# A nanobody against the MI domain of Arabidopsis eIF4G

The target was the MI domain of eukaryotic translation initiation factor 4G (eIF4G) from Arabidopsis thaliana, a scaffold protein that helps recruit ribosomes to messenger RNA.

Target sequence: QLENLSLSAIKEYYSARDENEIGMCMKDMNSPAYHPTMISLWVTDSFERKDKERDLLAKLLVNLVKSADNALNEVQLVKGFESVLKTLEDAVNDAPKAAEFLGRIFGKSVTEKVVTLTEIGRLIQ

Starting nanobody (VHH): QLQLVESGGGLVQAGGSMRLSCAASRNIIDYYVGWHRQAPGKQRELVAKIGISTTIYADSVKGRFTISRDNTKNTVYLQMNSLKVEDTAVYYCAAVDADNIWSYWGQGTQVTVSS

Here is the predicted structure of the unmutated complex.
Amino acid sequence: QLENLSLSAIKEYYSARDENEIGMCMKDMNSPAYHPTMISLWVTDSFERKDKERDLLAKLLVNLVKSADNALNEVQLVKGFESVLKTLEDAVNDAPKAAEFLGRIFGKSVTEKVVTLTEIGRLIQ
Amino acid sequence: QLQLVESGGGLVQAGGSMRLSCAASRNIIDYYVGWHRQAPGKQRELVAKIGISTTIYADSVKGRFTISRDNTKNTVYLQMNSLKVEDTAVYYCAAVDADNIWSYWGQGTQVTVSS
Repeated sequence: QLENLSLSAIKEYYSARDENEIGMCMKDMNSPAYHPTMISLWVTDSFERKDKERDLLAKLLVNLVKSADNALNEVQLVKGFESVLKTLEDAVNDAPKAAEFLGRIFGKSVTEKVVTLTEIGRLIQ
Repeated sequence: QLQLVESGGGLVQAGGSMRLSCAASRNIIDYYVGWHRQAPGKQRELVAKIGISTTIYADSVKGRFTISRDNTKNTVYLQMNSLKVEDTAVYYCAAVDADNIWSYWGQGTQVTVSS
């Protein structure tokens, strides 16, 4: 249910590019505890898409943390990234560049200061 | 309950500077804290937000205002430079709850910028 809503929302975002609609969808889901899982679904889904969609996703995650209505916070983003890392070996079997793609998303997040380099280092040890 | 108390407002000439302070009743290191403002007859708007590594500014104040925090004093600051008459408003300190909603608000401090 939440999984289907999460994947449908990002698919629509790649077409419409409407960040406000994503924020409204997240409010309608009314499940902040699910946000880390939603992030992990979005990131994992992006491994099978093109560079354009991965860039859009990285920018979206940054903007949701920076948004005035606090659609995401840094803790949720880090937990989502941690969840992706737990399944990364399996993801690489299906998308050989998944680790590189994840690293680019990490880099954008650090550059935009929505997570710290120390926190990312903790996740990847 | 987290309580927030603003101070530092008052009257200032256009082009001048002012620093607002937001004192918290307890440790705020894990809180996203923001300054909002409301001019008469207008909707309240976010001016600046600070988290662990995130700072965000409204376009109208970017380059002129700086948000910062001192976690040893449980205090968040808003340094306002190059003030304009349109910056006149009641400024509120706010913090988010566990659901990322602005749930903790101070009572506000008036900033008046005269020409």

The site comprised two target loops, Ser67 to Asn73 and Lys113 to Thr116, and nearby helical residues including Val65, Lys66 and Glu74. All structures and outcomes were obtained by computation, with none measured experimentally.

Each variant was made from the best design so far, called the reference, and compared with it. Numbering is sequential along each chain and follows no antibody scheme.

## Ser53→Gln, Thr54→Met, Ala98→Glu and Asn100→Leu

Predicted affinity rose with Ser53→Gln and Thr54→Met in the binder's CDR2 loop, combined with Ala98→Glu and Asn100→Leu in CDR3. The starting nanobody could not be placed reliably on the target, but this variant could.

Gln53 lay against target Lys113 and Thr116 and hydrogen-bonded to the Val115 backbone, while nonpolar Leu100 rested on target Asn70, Leu72 and Asn73. Met54 only grazed the site, and Glu98 made no lasting contact. No replacement could be credited individually, and all four entered the reference.

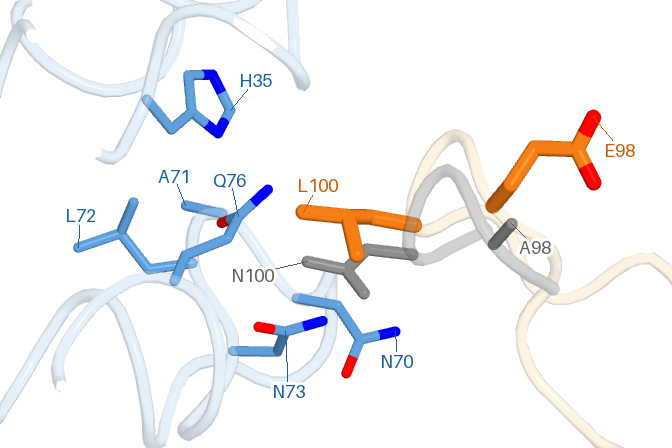
Asn100→Leu and Ala98→Glu near target Asn70, Leu72 and Asn73, with old side chains gray, new ones orange and target residues blue. These views use one predicted model apiece and draw its polar contacts as dashes; the discussion ignores those that don't recur across predictions.

## Thr55→Ile and Ile56→Val

After Thr55→Ile and Ile56→Val in CDR2, the binder showed a gain in predicted affinity. Position 55 had no persistent target contact in either form, and Val56 leaned on target Lys66 as the larger isoleucine had. The contacts therefore did not explain the gain. Both replacements were kept.

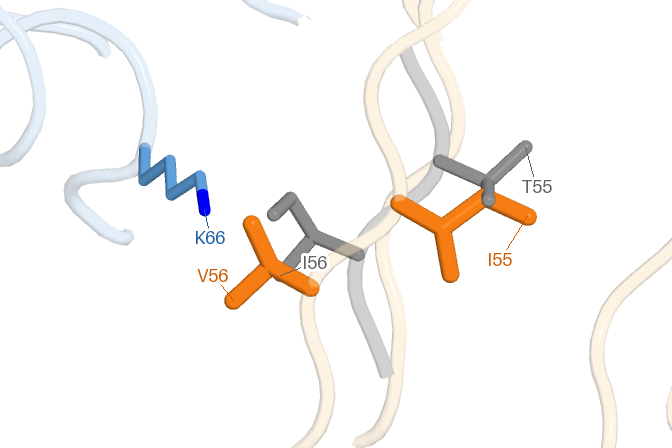
Ile56→Val and Thr55→Ile, shown with target Lys66.

## Gln53→Asp

With Gln53→Asp, the modelled association deteriorated. Aspartate preserved the backbone hydrogen bond to target Glu74 and the contact with Thr116, but not that with Lys113. Binder Lys49 also lost its packing against target Lys66, although Leu100 gained a backbone hydrogen bond to target Asn70. Shorter reach, or a negative charge near the acidic Glu74, may have been responsible. Gln53 was retained.

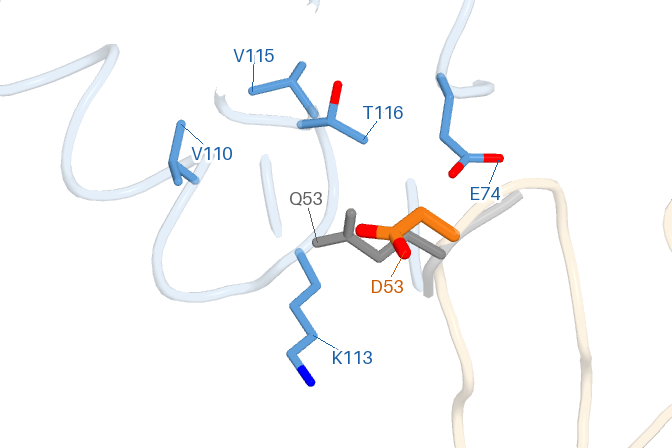
Gln53→Asp beside target Glu74, Lys113 and Thr116.

## Lys49→Glu

When Lys49→Glu was introduced into CDR2, predicted binding was greatly weakened. The lysine had lain against target Lys66 and hydrogen-bonded to Asn70 and the backbones of Val65 and Ser67. The variant had no dependable binding geometry. An ammonium group can donate hydrogen bonds to backbone carbonyls whereas a carboxylate cannot, which plausibly accounted for the loss. Lys49 stayed.

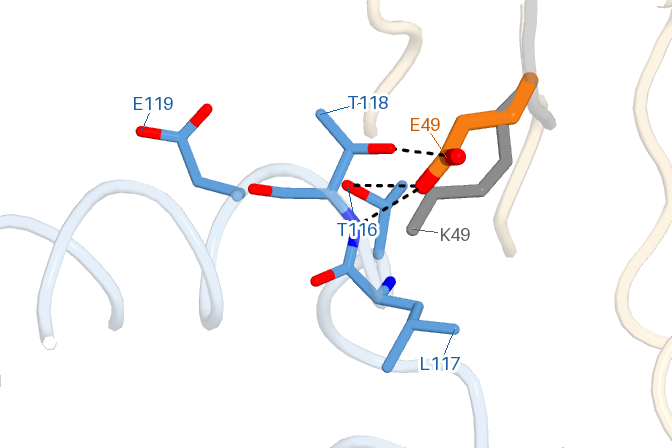
Lys49→Glu, with the old binder laid onto the new pose and target Thr116 to Glu119 drawn.

## Tyr32→Lys and Ile52→Trp

In the presence of Tyr32→Lys in CDR1 and Ile52→Trp in CDR2, computed binding appeared sharply diminished. Tyr32 had contacted target Asn73 and hydrogen-bonded to both the side chain and backbone of Glu74. Ile52 had packed against that glutamate and bonded to it through its own backbone. The bulky indole may have crowded this region, but no reliable complex emerged and the two effects could not be separated. Neither replacement was kept.

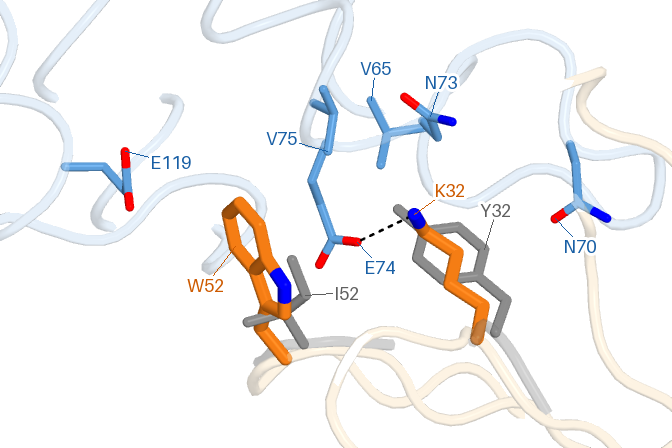
Tyr32→Lys and Ile52→Trp near target Asn70, Asn73 and Glu74.

## Met54→Thr

Met54→Thr was predicted to make the binder neither tighter nor looser. Methionine had only brushed the site, whereas threonine packed against target Val65 and Glu74 and hydrogen-bonded to Glu74 and the Lys113 backbone. Meanwhile, binder Tyr32 lost a hydrogen bond to target Glu74. That loss, or the cost of stripping water from polar groups, may have offset the new bonds. The reference kept Met54.

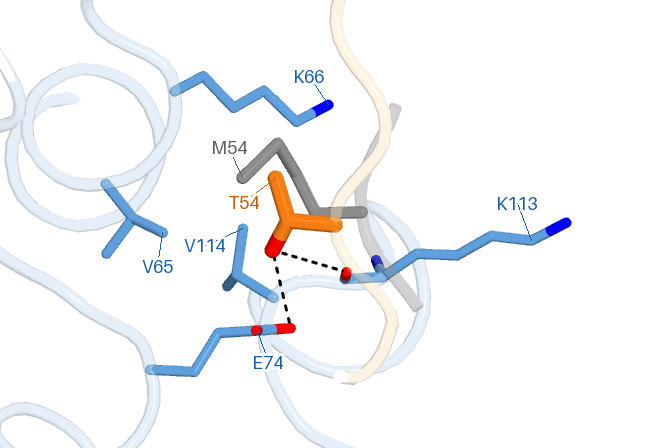
Met54→Thr among target Val65, Glu74 and Lys113.

## Ser103→Gly

Predicted affinity fell slightly with Ser103→Gly in CDR3. Neither residue touched the target consistently. Elsewhere, binder Met54 gained a backbone hydrogen bond with target Lys113, while Tyr32 lost a bond to target Glu74 and Leu100 lost its packing against target Asn70. Glycine's flexibility may have loosened the loop, and serine was retained.

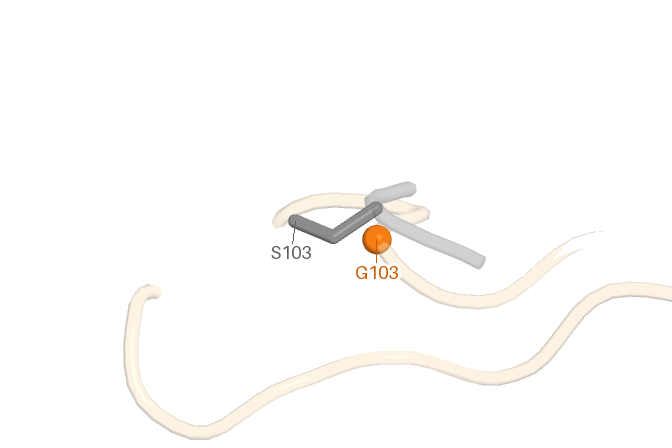
Ser103→Gly, with no target residue near enough to be drawn.

## Gln53→Arg and Trp102→Asn

After Gln53→Arg and Trp102→Asn, the binder showed a large loss in predicted affinity. Gln53 had engaged target Glu74, Lys113 and Thr116, while Trp102 in CDR3 had covered target Asn70 and hydrogen-bonded to the Ala68 backbone. The variant could not be positioned with confidence. Either the added positive charge or the missing aromatic surface could have contributed, and both replacements were discarded.

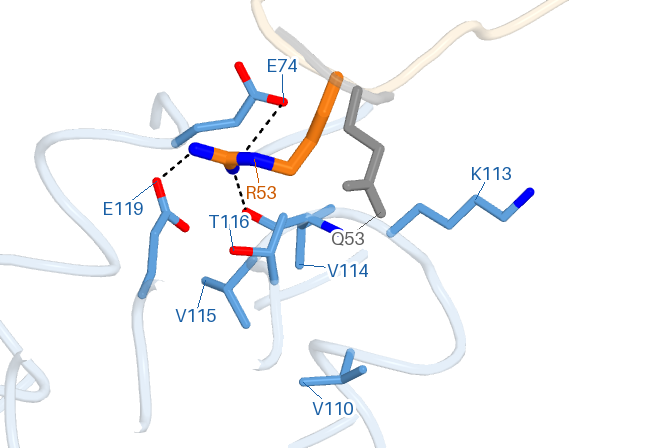
Gln53→Arg near target Glu74, Lys113 and Thr116.

## Ile52→Arg, Val96→Thr, Leu100→Gly and Trp102→Asn

With Ile52→Arg, Val96→Thr, Leu100→Gly and Trp102→Asn, the modelled association deteriorated severely. Ile52 had rested on target Glu74, and the three CDR3 residues had all met target Asn70, Val96 only marginally. No well-defined complex remained. Removing so much nonpolar surface probably undermined packing, although no single replacement could be blamed. The reference was unchanged.

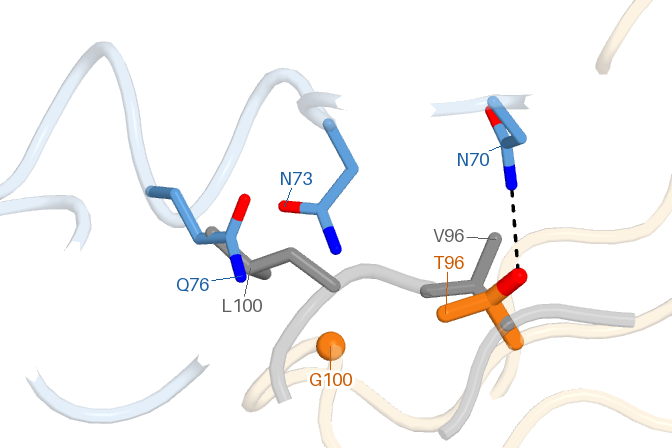
Leu100→Gly and Val96→Thr, with the old binder laid onto the new pose and target Asn70, Asn73 and Gln76 drawn.

## Gln53→Trp and Met54→Tyr

When Gln53→Trp and Met54→Tyr were introduced, predicted binding was weakened. Trp53 kept the backbone hydrogen bond to target Glu74 and spread over that residue and Val114 to Thr116, but left Lys113. Tyr54 turned methionine's glancing contacts into packing against target Val65, Lys66, Glu74 and Lys113, and bonded to the Val65 backbone. These fuller contacts did not explain the decline, though large rings may have suited this partly charged surface poorly. The pair was dropped.

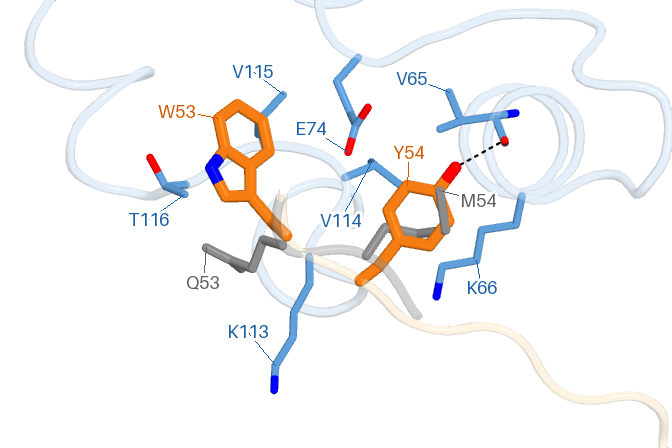
Gln53→Trp and Met54→Tyr with target Val65, Lys66, Glu74 and Lys113 to Thr116.

## Val96→Ala

In the presence of Val96→Ala in CDR3, computed binding appeared enhanced. Both side chains merely skimmed target Asn70. However, binder Met54 now packed against target Val65, and Leu100 gained a backbone hydrogen bond to target Asn70. Removing two methyl groups may have let the loops settle more closely onto the site. This variant became the reference.

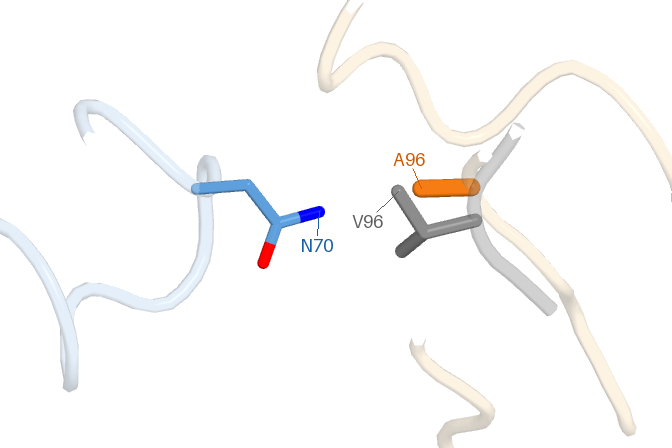
Val96→Ala beside target Asn70.

## Gln53→Asn and Leu100→Thr

Gln53→Asn and Leu100→Thr were predicted to give a much looser binder. Asn53 added a hydrogen bond to target Glu74, and Thr100 added one to the target Asn70 backbone but gave up leucine's contact with Leu72. Despite new contacts from binder Tyr32 and Glu98, packing was also lost between Ile52 and target Glu74 and between Met54 and target Val65. The extra polar bonds apparently could not make up for poorer packing. Neither replacement was adopted.

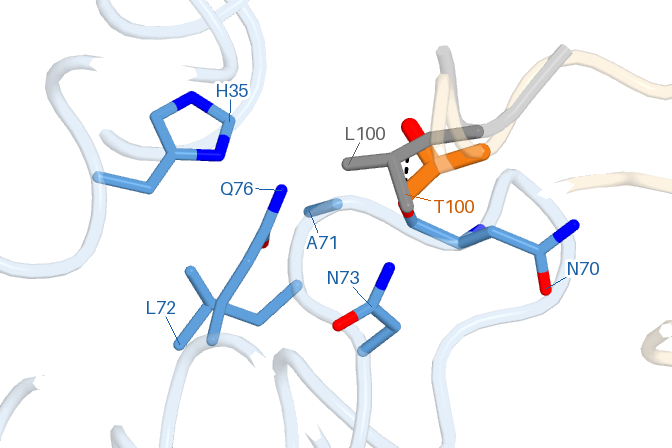
Leu100→Thr near target Asn70, Leu72 and Asn73.

## Asp99→Ile

Predicted affinity went down with Asp99→Ile in CDR3. Both residues made only marginal contact with target Pro32. Binder Tyr32 shifted its packing from target Glu74 to Asn70, and Lys49 no longer rested on target Lys66. This suggested an indirect effect, perhaps through the shape of the loop. Asp99 remained.

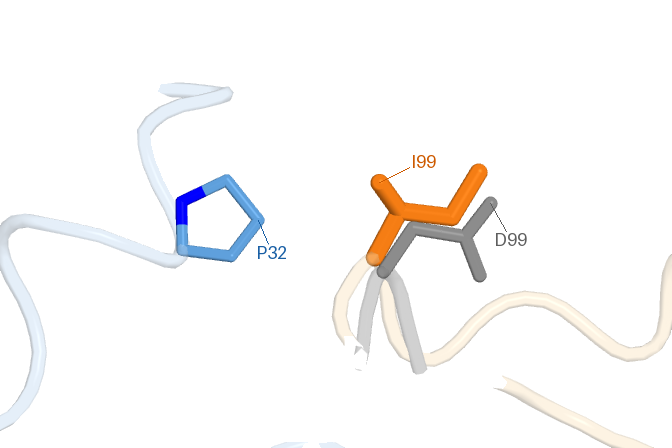
Asp99→Ile beside target Pro32.

## Trp102→Asp

After Trp102→Asp, the binder suffered a large loss in predicted affinity. Tryptophan had bonded to the target Ala68 backbone and lain against Asn70, and without it no credible binding mode was found. Aspartate offers neither the indole's broad face nor its hydrogen-bond donor, and may also have been repelled by target Asp69. This variant isolated position 102, previously altered only in combination. Trp102 was kept.

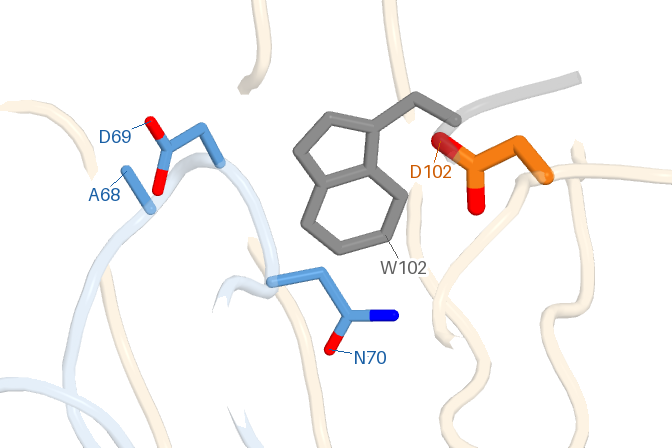
Trp102→Asp near target Ala68, Asp69 and Asn70.

## Tyr32→Asn

With Tyr32→Asn, the modelled association improved greatly. Tyrosine's contacts with target Asn73 and Glu74 gave way to a hydrogen bond from Asn32 to target Asn70, while binder Leu100 lost its backbone bond to that residue. The compact amide may have fitted beside the target loop more easily than the ring, although the contacts alone did not explain so large a gain. The replacement was kept.

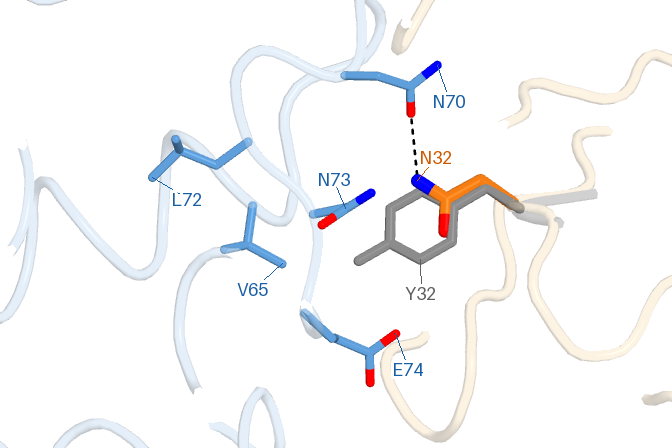
Tyr32→Asn among target Asn70, Asn73 and Glu74.

## The final design

The Tyr32→Asn variant was the best overall, with a confidently modelled interface and far better predicted binding than the start. It also carried Ser53→Gln, Thr54→Met, Thr55→Ile, Ile56→Val, Val96→Ala, Ala98→Glu and Asn100→Leu.

Final sequence: QLQLVESGGGLVQAGGSMRLSCAASRNIIDYNVGWHRQAPGKQRELVAKIGIQMIVYADSVKGRFTISRDNTKNTVYLQMNSLKVEDTAVYYCAAADEDLIWSYWGQGTQVTVSS

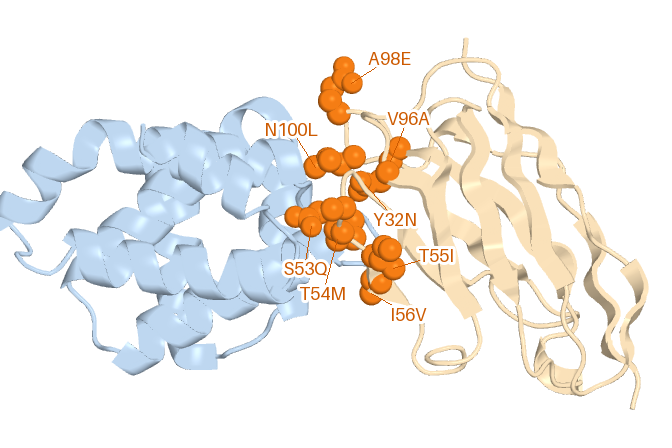
The whole final complex, with the target pale blue, the binder pale orange and side chains that differ from the start as orange spheres.

## What this target wants from a binder

The predictions favored a binder that surrounded the target loop at Asn70. This called for lysine at binder position 49 and tryptophan at 102 to donate hydrogen bonds to the target backbone, a compact amide at 32, and a small alanine at 96. Leucine at 100 supplied nonpolar packing, although it was never tested alone, and framework Leu46 met target Ala68.

In CDR2, the favored arrangement held target Glu74 through the backbone of binder residues 52 to 54. Ile52 packed against that glutamate, neutral Gln53 reached target Lys113 to Thr116, and Val56 rested on target Lys66. Methionine and threonine served about equally at binder position 54.

The predictions disfavored acidic residues at binder positions 49, 53 and 102, paired aromatics at 53 and 54, isoleucine at 99 and, mildly, glycine at 103. They also argued against adding hydrogen bonds at the expense of existing packing.